# Side-chain changes in an antibody Fv directed at a Moritella viscosa protein

The target is a Moritella viscosa protein annotated as "RTX toxins and related Ca2+-binding proteins", or possibly one domain of it.

Target sequence: MKLNKQKTALALLAVTTLWGCAPTEEEKKQKEEEEKNRPSISLQSVGTITEPVNGATSFPTTVSLSKTAAAKVTVQYAITPLTASGGSDFEVKTGLIEIPAGTLNADIDVTVYGDNVDENDEKFIISLSSPTNANMGNASQVITIMA

Starting Fv, numbered sequentially along each chain: VH: QVQLQQSGADLVRPGASVKLSCTASGFTITRNYIHWVKQRPEQGLEWIGRIDPKNGNTKYAPKFQDKATLTADTSSNTAYLQLSSLTSEDTAVYYCGRIGRYSSWGQGTTLTVSS VL: DIVMTQSQKLMSTSVGDRVSITCKASQIVYTEVAWYQQKPGQSPKPLIYLASTRHTGVPDRFTGSGSGTDFTLTINNVQSDDLADYFCLQDFNDIYTFGAGTKLELK

Structure prediction before any mutation:
């Protein structure tokens, strides 16, 4: 309870107002149990992708829950450059992944481009953010395009 | 097979510039980044920078941004490291090489800067 | 710049021992770490890339491990030929950095 708020009613409502503004021990315990029972959402490791000889190739990268959830799980994703050039080595994109209630995973399609011009291994990153109805597990990985 | 042959040892005066060479055989340099590394006597390895010989694009460690210039000549399959305004701090062995999966290194060039 | 710290500058060992050389990055570099061996008067020799993948011809007694910020090169059954300087390198972004090195010597 903030002292500057209740000067005229301080003594009368102090006890009940104090407990009414803060969560009870029972409410704290219930919230902690709900968070403990939430699944974790993680990127499954890929590590490397082989550059196609020419053109474009799409590879799935899997987003997985540790267990099924009672409600739909969502998470934002981003595919962004490190050493690789967006548009020429891979497709830069963002989006939302939805995992329906009772299911365990969904895929992000990752597109890489090849022209077999050089043997430089280039890198980009996939990241997750802002999960709903899940706790964040492994949130990012670097992918190396093997030439 | 694969070889990166570096230019011979050089003795230069302070304030001068020098251009070190690195010629590849067994692969075409346009297929890989060429990295340059400095090693002072009884010291560790310092990454100077790299060049993409295909297009001439370079990246440098901040410490070397105003000291080193990387170039390549694809017709001679050769990468170059130019060092300017030489001081005794530039006395070192300089290596060229590839980093990562195809890692391979030249034999090193000893540069001595002495008055 | 990402700093790569090899806290042990000198390690003494015996033939047949197991030795672990550590390297710590100042920020997360995922698995983007390589290890190099250098003997006196020689150029660096590649051992490991992507934290744990051995280069062709590297004996399997050399193993790399770690991710994130903490990395280890382990040498099992040390041989006299393994006495050298060992350097980690981060190649996570466009600006690469080496650790200061760890010298391995016989006791």
């Amino acid at each position: 309870m903030k002292l500057n708020k209740q000067k005229t009613a301080l003594a009368l409502l102090a006890v009940t107002t104090l407990w009414g503004c803060a969560p009870t021990e029972e409410e704290k315990k219930q919230k902690e149990e709900e968070e403990k029972n939430r699944p974790s959402i993680s990127l499954q490791s890929v590590g490397t992708i082989t550059e196609p000889v020419n053109g474009a190739t799409s590879f799935p990268t899997t987003v997985s829950l540790s267990k099924t959830a009672a409600a739909k799980v969502t998470v934002q994703y981003a595919i962004t450059p490190l050493t690789a050039s967006g548009g020429s080595d891979f497709e830069v994109k963002t989006g939302l992944i939805e995992i329906p209630a009772g299911t365990l995973n969904a895929d992000i399609d990752v597109t890489v481009y090849g022209d077999n011009v050089d043997e430089n291994d280039e890198k980009f990153i996939i990241s997750l953010s802002s999960p709903t109805n899940a706790n964040m597990g492994n949130a990012s990985q670097v992918i190396t395009i093997m030439a | 097979q694969v070889q990166l042959q570096q230019s011979g040892a050089d003795l230069v005066r302070p304030g001068a510039s020098v251009k070190l060479s690195c010629t590849a055989s067994g692969f075409t340099i346009t297929r890989n980044y060429i990295h340059w590394v400095k090693q002072r006597p009884e010291q560790g390895l310092e990454w100077i920078g790299r060049i993409d010989p295909k297009n001439g694009n370079t990246k440098y460690a901040p410490k070397f941004q105003d000291k080193a210039t990387l170039t390549a000549d694809t017709s001679s399959n050769t990468a170059y490291l130019q060092l300017s305004s030489l001081t005794s701090e530039d006395t070192a062995v300089y290596y060229c090489g590839r980093i990562g999966r195809y890692s391979s290194w030249g034999q090193g060039t000893t540069l001595t800067v002495s008055s | 710049d990402i700093v790569m710290t090899q806290s042990q500058k000198l390690m003494s060992t015996s033939v047949g021992d197991r030795v672990s050389i550590t390297c710590k990055a100042s920020q997360i570099v995922y698995t983007e770490v390589a290890w190099y061996q250098q003997k006196p008067g020689q150029s660096p020799k590649p051992l490991i890339y992507l934290a744990s993948t051995r280069h062709t011809g590297v004996p399997d007694r050399f193993t790399g491990s770690g991710s994130g910020t903490d990395f280890t090169l382990t040498i099992n059954n040390v041989q006299s030929d393994d006495l050298a300087d060992y350097f980690c390198l981060q190649d996570f972004n466009d600006i690469y950095t080496f650790g200061a090195g760890t010298k391995l010597e016989l006791k």

All structures and binding effects described here are computed predictions, not experimental findings.

(1) The first design models heavy R31Y+R101L, which appears to impair binding. In the baseline, here the starting Fv, heavy Arg31 in CDR-H1 forms a salt bridge with target Glu119. Heavy Arg101 in CDR-H3 forms another with target Asp121 and also contacts target Met146 and Ala147. The variant cannot be placed reliably on the target. Removing positive charge beside this acidic loop is a plausible cause, but the two changes are not separated here.

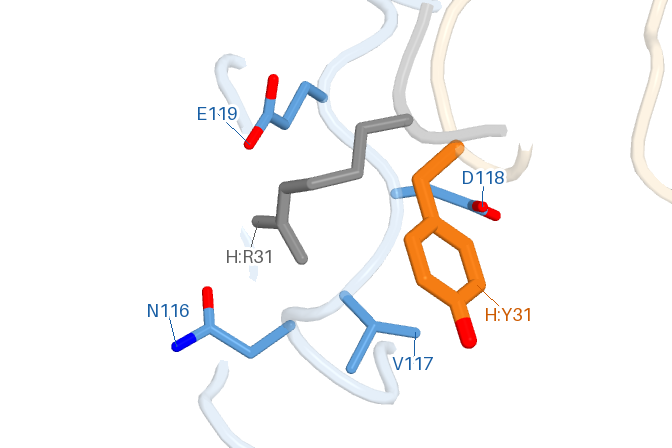
Heavy R31Y near target Asn116 to Glu119, with the old side chain in gray, the new one in orange and target residues in blue. Dashes in these pictures mark polar contacts in a single prediction; the text counts only contacts that most of the models share.

(2) If the binder acquires light E32Q, the complex is expected to be less stable. Light Glu32 in CDR-L1 lies against target Lys123 and Val142 and pairs with the lysine's charge. Glutamine is similar in size but neutral, which suggests that the charge matters, although the new structure is too uncertain to interpret.

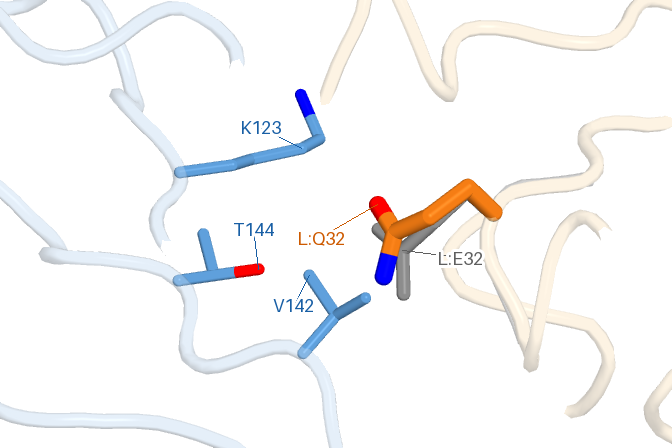
Light E32Q with target Lys123, Val142 and Thr144.

(3) The main point about heavy Y33Q is that it weakens the predicted interaction. Heavy Tyr33 in CDR-H1 rests on target Asn120 and Glu122 and hydrogen bonds to both. Glutamine probably cannot replace the ring's broad surface, but no dependable binding geometry emerges to confirm this.

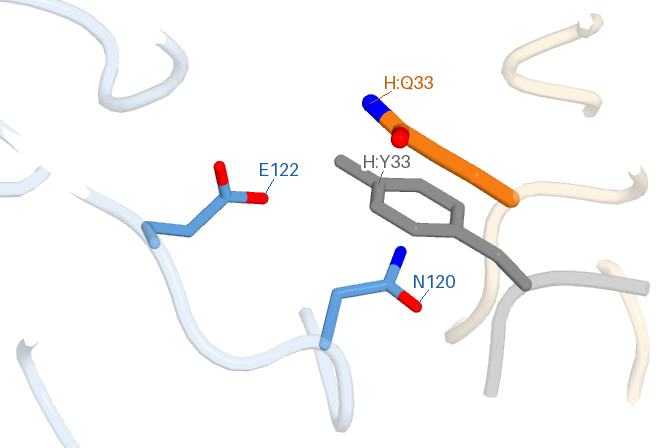
Heavy Y33Q beside target Asn120 and Glu122.

(4) Following heavy Y102H, the target is predicted to be bound better than by the baseline. Both the old and the new ring at this CDR-H3 position lie against target Glu119, so the contacts do not explain the gain. This design becomes the baseline.

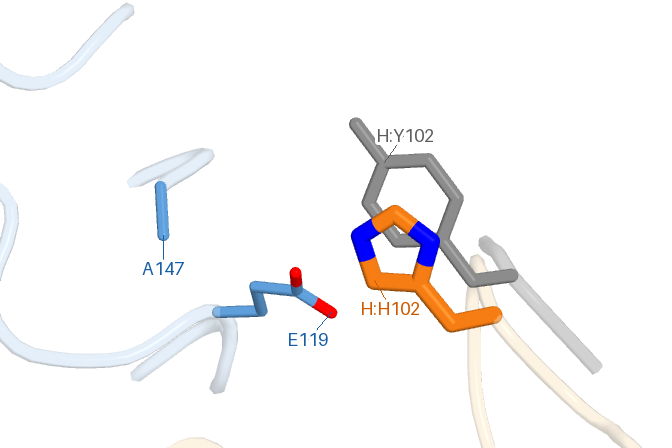
Heavy Y102H with target Glu119 and Ala147.

(5) For modeled binding, heavy Y33K+K54H is detrimental. Heavy Lys33 keeps the contacts with target Asn120 and replaces the hydrogen bond to target Glu122 with a salt bridge. In CDR-H2, however, heavy Lys54 touches target Val117 and pairs with target Asp118, whereas histidine makes no lasting contact. The new salt bridge apparently fails to offset the loss of the ring, of heavy Lys54, or of both.

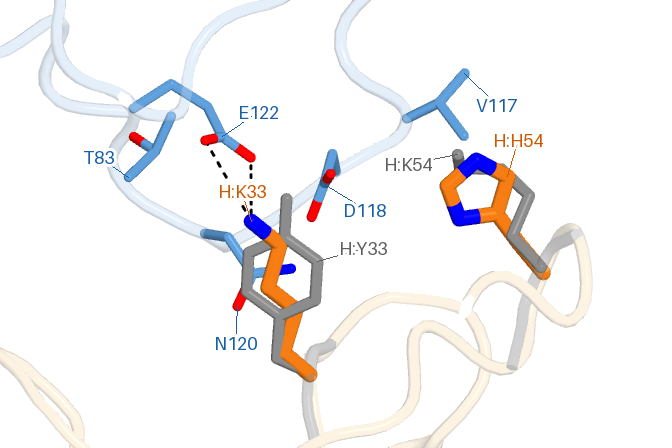
Heavy Y33K+K54H with target Val117, Asp118, Asn120 and Glu122.

(6) The change modeled next is light D94F, and it appears to enhance binding. In CDR-L3, light Asp94 only grazes target Thr83, while phenylalanine packs against it, and neighboring light Asn93 gains contact with target Leu82. A large nonpolar side chain probably suits this uncharged stretch of loop better than a carboxylate, which is costly to remove from water. The change joins heavy Y102H in the baseline.

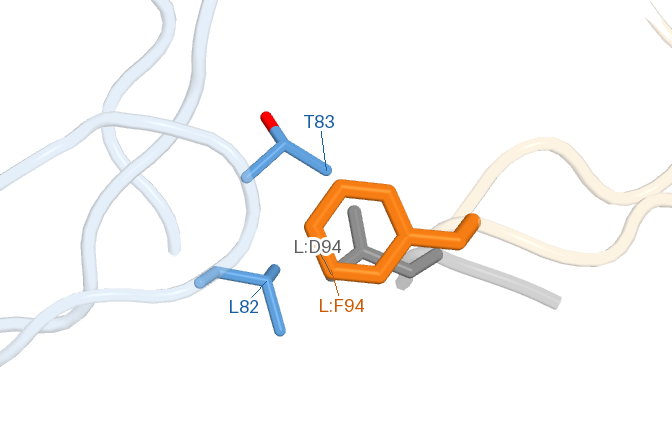
Light D94F beside target Leu82 and Thr83.

(7) Given heavy N32L + light E32P, the complex is predicted to be less stable. Heavy Leu32 sits against target Glu119 and Asn120, which the asparagine scarcely reaches. Light Pro32 still touches target Lys123 but loses the salt bridge and the contact with target Val142. Light Asp91 also loses its salt bridge to that lysine, and heavy Arg31 and Tyr33 lose some packing. Disrupted charge pairing would agree with design 2, although neither change is tested alone.

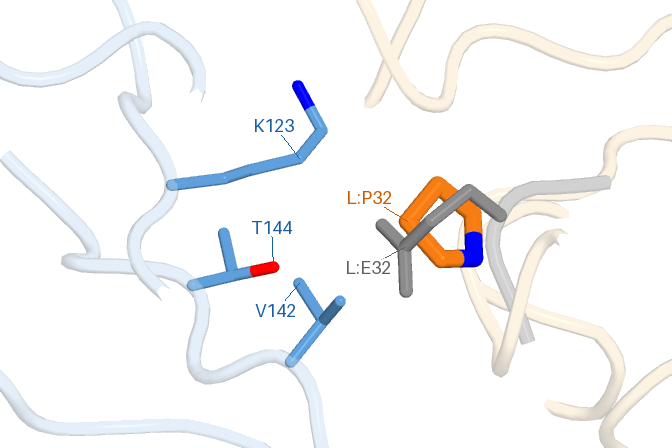
Light E32P with target Lys123, Val142 and Thr144.

(8) What matters about heavy Y33F is that it greatly weakens the computed interaction. Phenylalanine keeps the ring but lacks the hydroxyl that hydrogen bonds to target Glu122, and the binder's position becomes uncertain. Together with the glutamine and lysine variants, this suggests that the site favors a ring and a hydrogen bond donor in the same side chain.

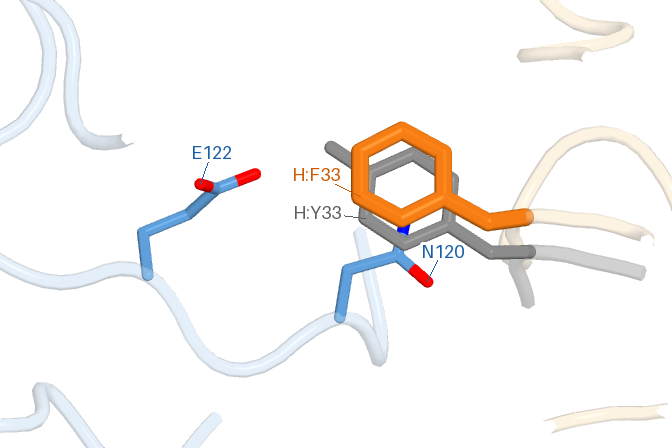
Heavy Y33F near target Asn120 and Glu122.

(9) After heavy R31Y alone, the target is expected to be bound less well than by the baseline. Tyrosine keeps the backbone hydrogen bond with target Glu119, adds one to target Asn120 and lies against target Val117 and Asp118. It gives up arginine's salt bridge with target Glu119 and its hydrogen bonds to the backbone of target Asn116 and Val117, while heavy Lys54 loses its packing. Arginine's multiple donors seem the better match for this loop.

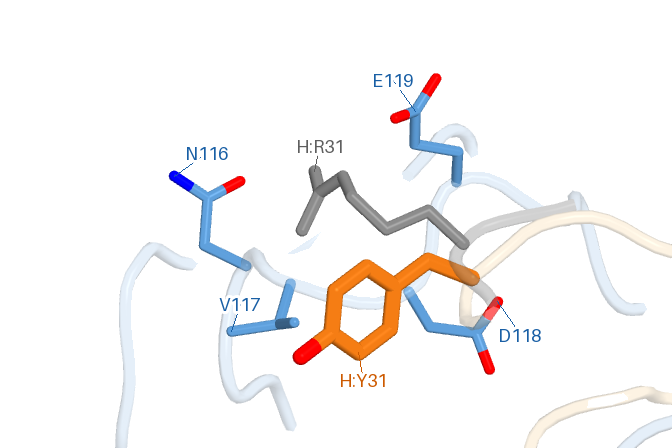
Heavy R31Y with target Asn116, Val117, Asp118 and Glu119.

(10) For predicted binding, heavy I29F + light F92L is beneficial. Heavy position 29 has no persistent target contact with either side chain. Light Phe92 packs against target Leu82 and Val142, which the smaller leucine only brushes. Meanwhile, heavy Arg31 gains packing on target Val117 and a backbone hydrogen bond to target Asn120, and heavy Asn32 gains a hydrogen bond to target Glu119. The salt bridge of heavy Arg31 is lost, as is the packing of heavy Lys54 on target Asp118. A resettling of CDR-H1 may underlie the gain, but neither change can be credited alone. Both enter the baseline.

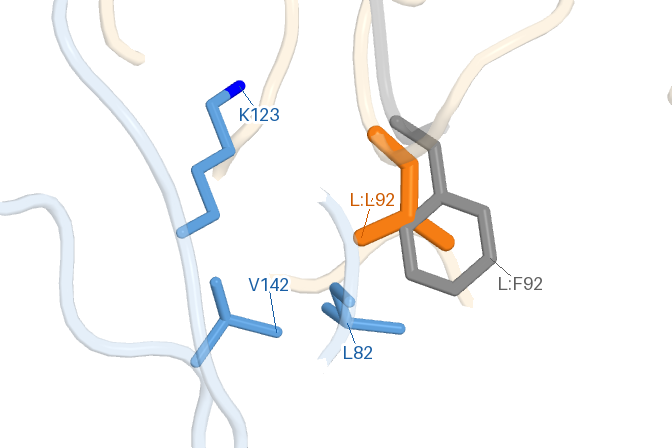
Light F92L with target Leu82, Lys123 and Val142.

(11) This design models heavy H102K, which appears to leave binding essentially unaffected. Heavy His102 now hardly meets target Glu119, whereas lysine forms a salt bridge with it and hydrogen bonds to its backbone. Hydrogen bonds lost elsewhere, from heavy Arg31 to target Val117 and from light Glu32 to target Thr144, may cancel the benefit. The baseline keeps histidine.

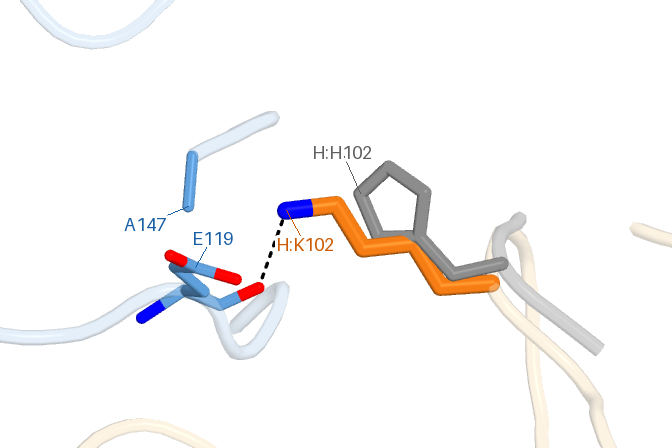
Heavy H102K near target Glu119 and Ala147.

(12) Assuming the binder acquires heavy G100T, the modeled complex is about as stable as before. Neither residue at this CDR-H3 position holds a contact with the target. Heavy Tyr33 stops packing on target Glu122, and light Asn93 on target Leu82, without evident cost. The change is not carried forward.

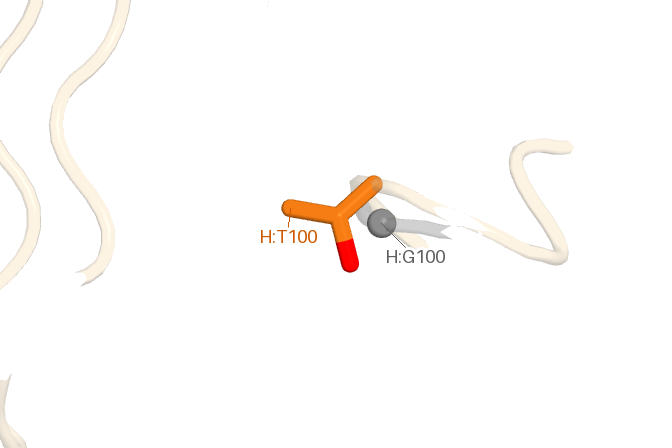
Heavy G100T, with no target residue close enough to be drawn.

(13) The point to note about light Y30S is that it weakens the predicted interaction. Light Tyr30 in CDR-L1 spans target strand residues Ile125, Ser140, Gln141 and Val142 and hydrogen bonds to target Ser140. Serine retains only the contact with target Val142, presumably because it is too short to cover this surface.

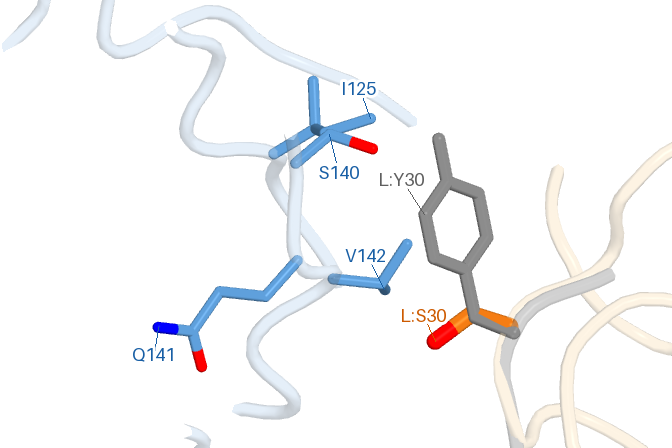
Light Y30S with target Ile125, Ser140, Gln141 and Val142.

(14) Following light E32Y, the target is predicted to be held more weakly than by the baseline. Tyrosine preserves the packing on target Lys123 and Val142 and the hydrogen bond to target Thr144. However, target Lys123 loses its salt bridges to both light Glu32 and light Asp91, though it gains a backbone hydrogen bond from light Leu92. Heavy Tyr33 and light Tyr30 also lose some packing. As with glutamine and proline, the missing negative charge is the likely cause.

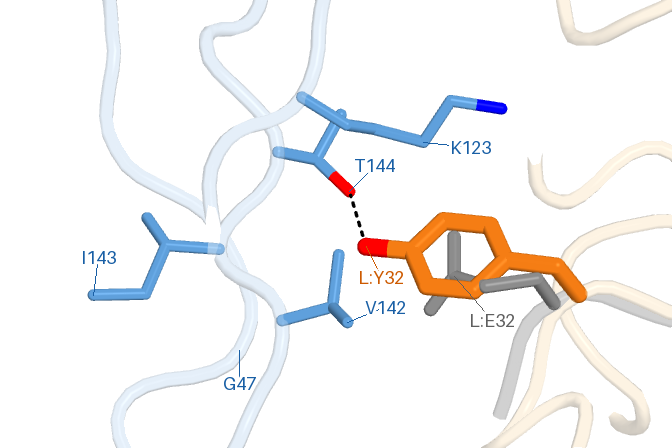
Light E32Y beside target Lys123, Val142, Ile143 and Thr144.

The best design overall is design 10, which carries heavy I29F+Y102H and light F92L+D94F. It is predicted to bind far better than the starting Fv, and its interface is modeled with confidence.

Final sequence: VH: QVQLQQSGADLVRPGASVKLSCTASGFTFTRNYIHWVKQRPEQGLEWIGRIDPKNGNTKYAPKFQDKATLTADTSSNTAYLQLSSLTSEDTAVYYCGRIGRHSSWGQGTTLTVSS VL: DIVMTQSQKLMSTSVGDRVSITCKASQIVYTEVAWYQQKPGQSPKPLIYLASTRHTGVPDRFTGSGSGTDFTLTINNVQSDDLADYFCLQDLNFIYTFGAGTKLELK

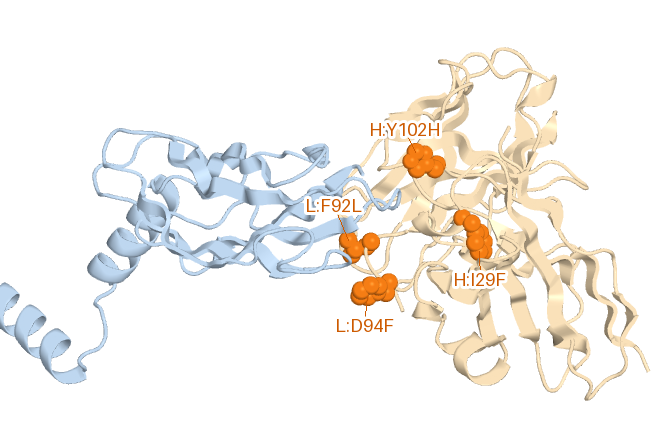
The final complex, with the target in pale blue, the binder in pale orange and side chains that differ from the start as orange spheres.

The predictions favor a binder whose heavy chain engages the target's acidic loop while its light chain covers the nearby strands. On the heavy chain, this means arginine at 31 to hydrogen bond with the loop backbone and tyrosine at 33 to reach target Glu122. Heavy Arg101 pairs with target Asp121, though it is never changed alone. At heavy 102, histidine is preferred to tyrosine, and lysine does about as well as histidine.

On the light chain, the predictions favor a broad tyrosine at 30, acidic residues at 32 and 91 around target Lys123, and phenylalanine at 94 against target Thr83. Light Leu92 and heavy Phe29 are supported only as a pair. The models argue against neutralizing light Glu32, shortening light Tyr30, exchanging heavy Arg31 for tyrosine and, above all, removing the hydroxyl of heavy Tyr33. They also suggest that a new salt bridge offers little when established contacts are lost along with it.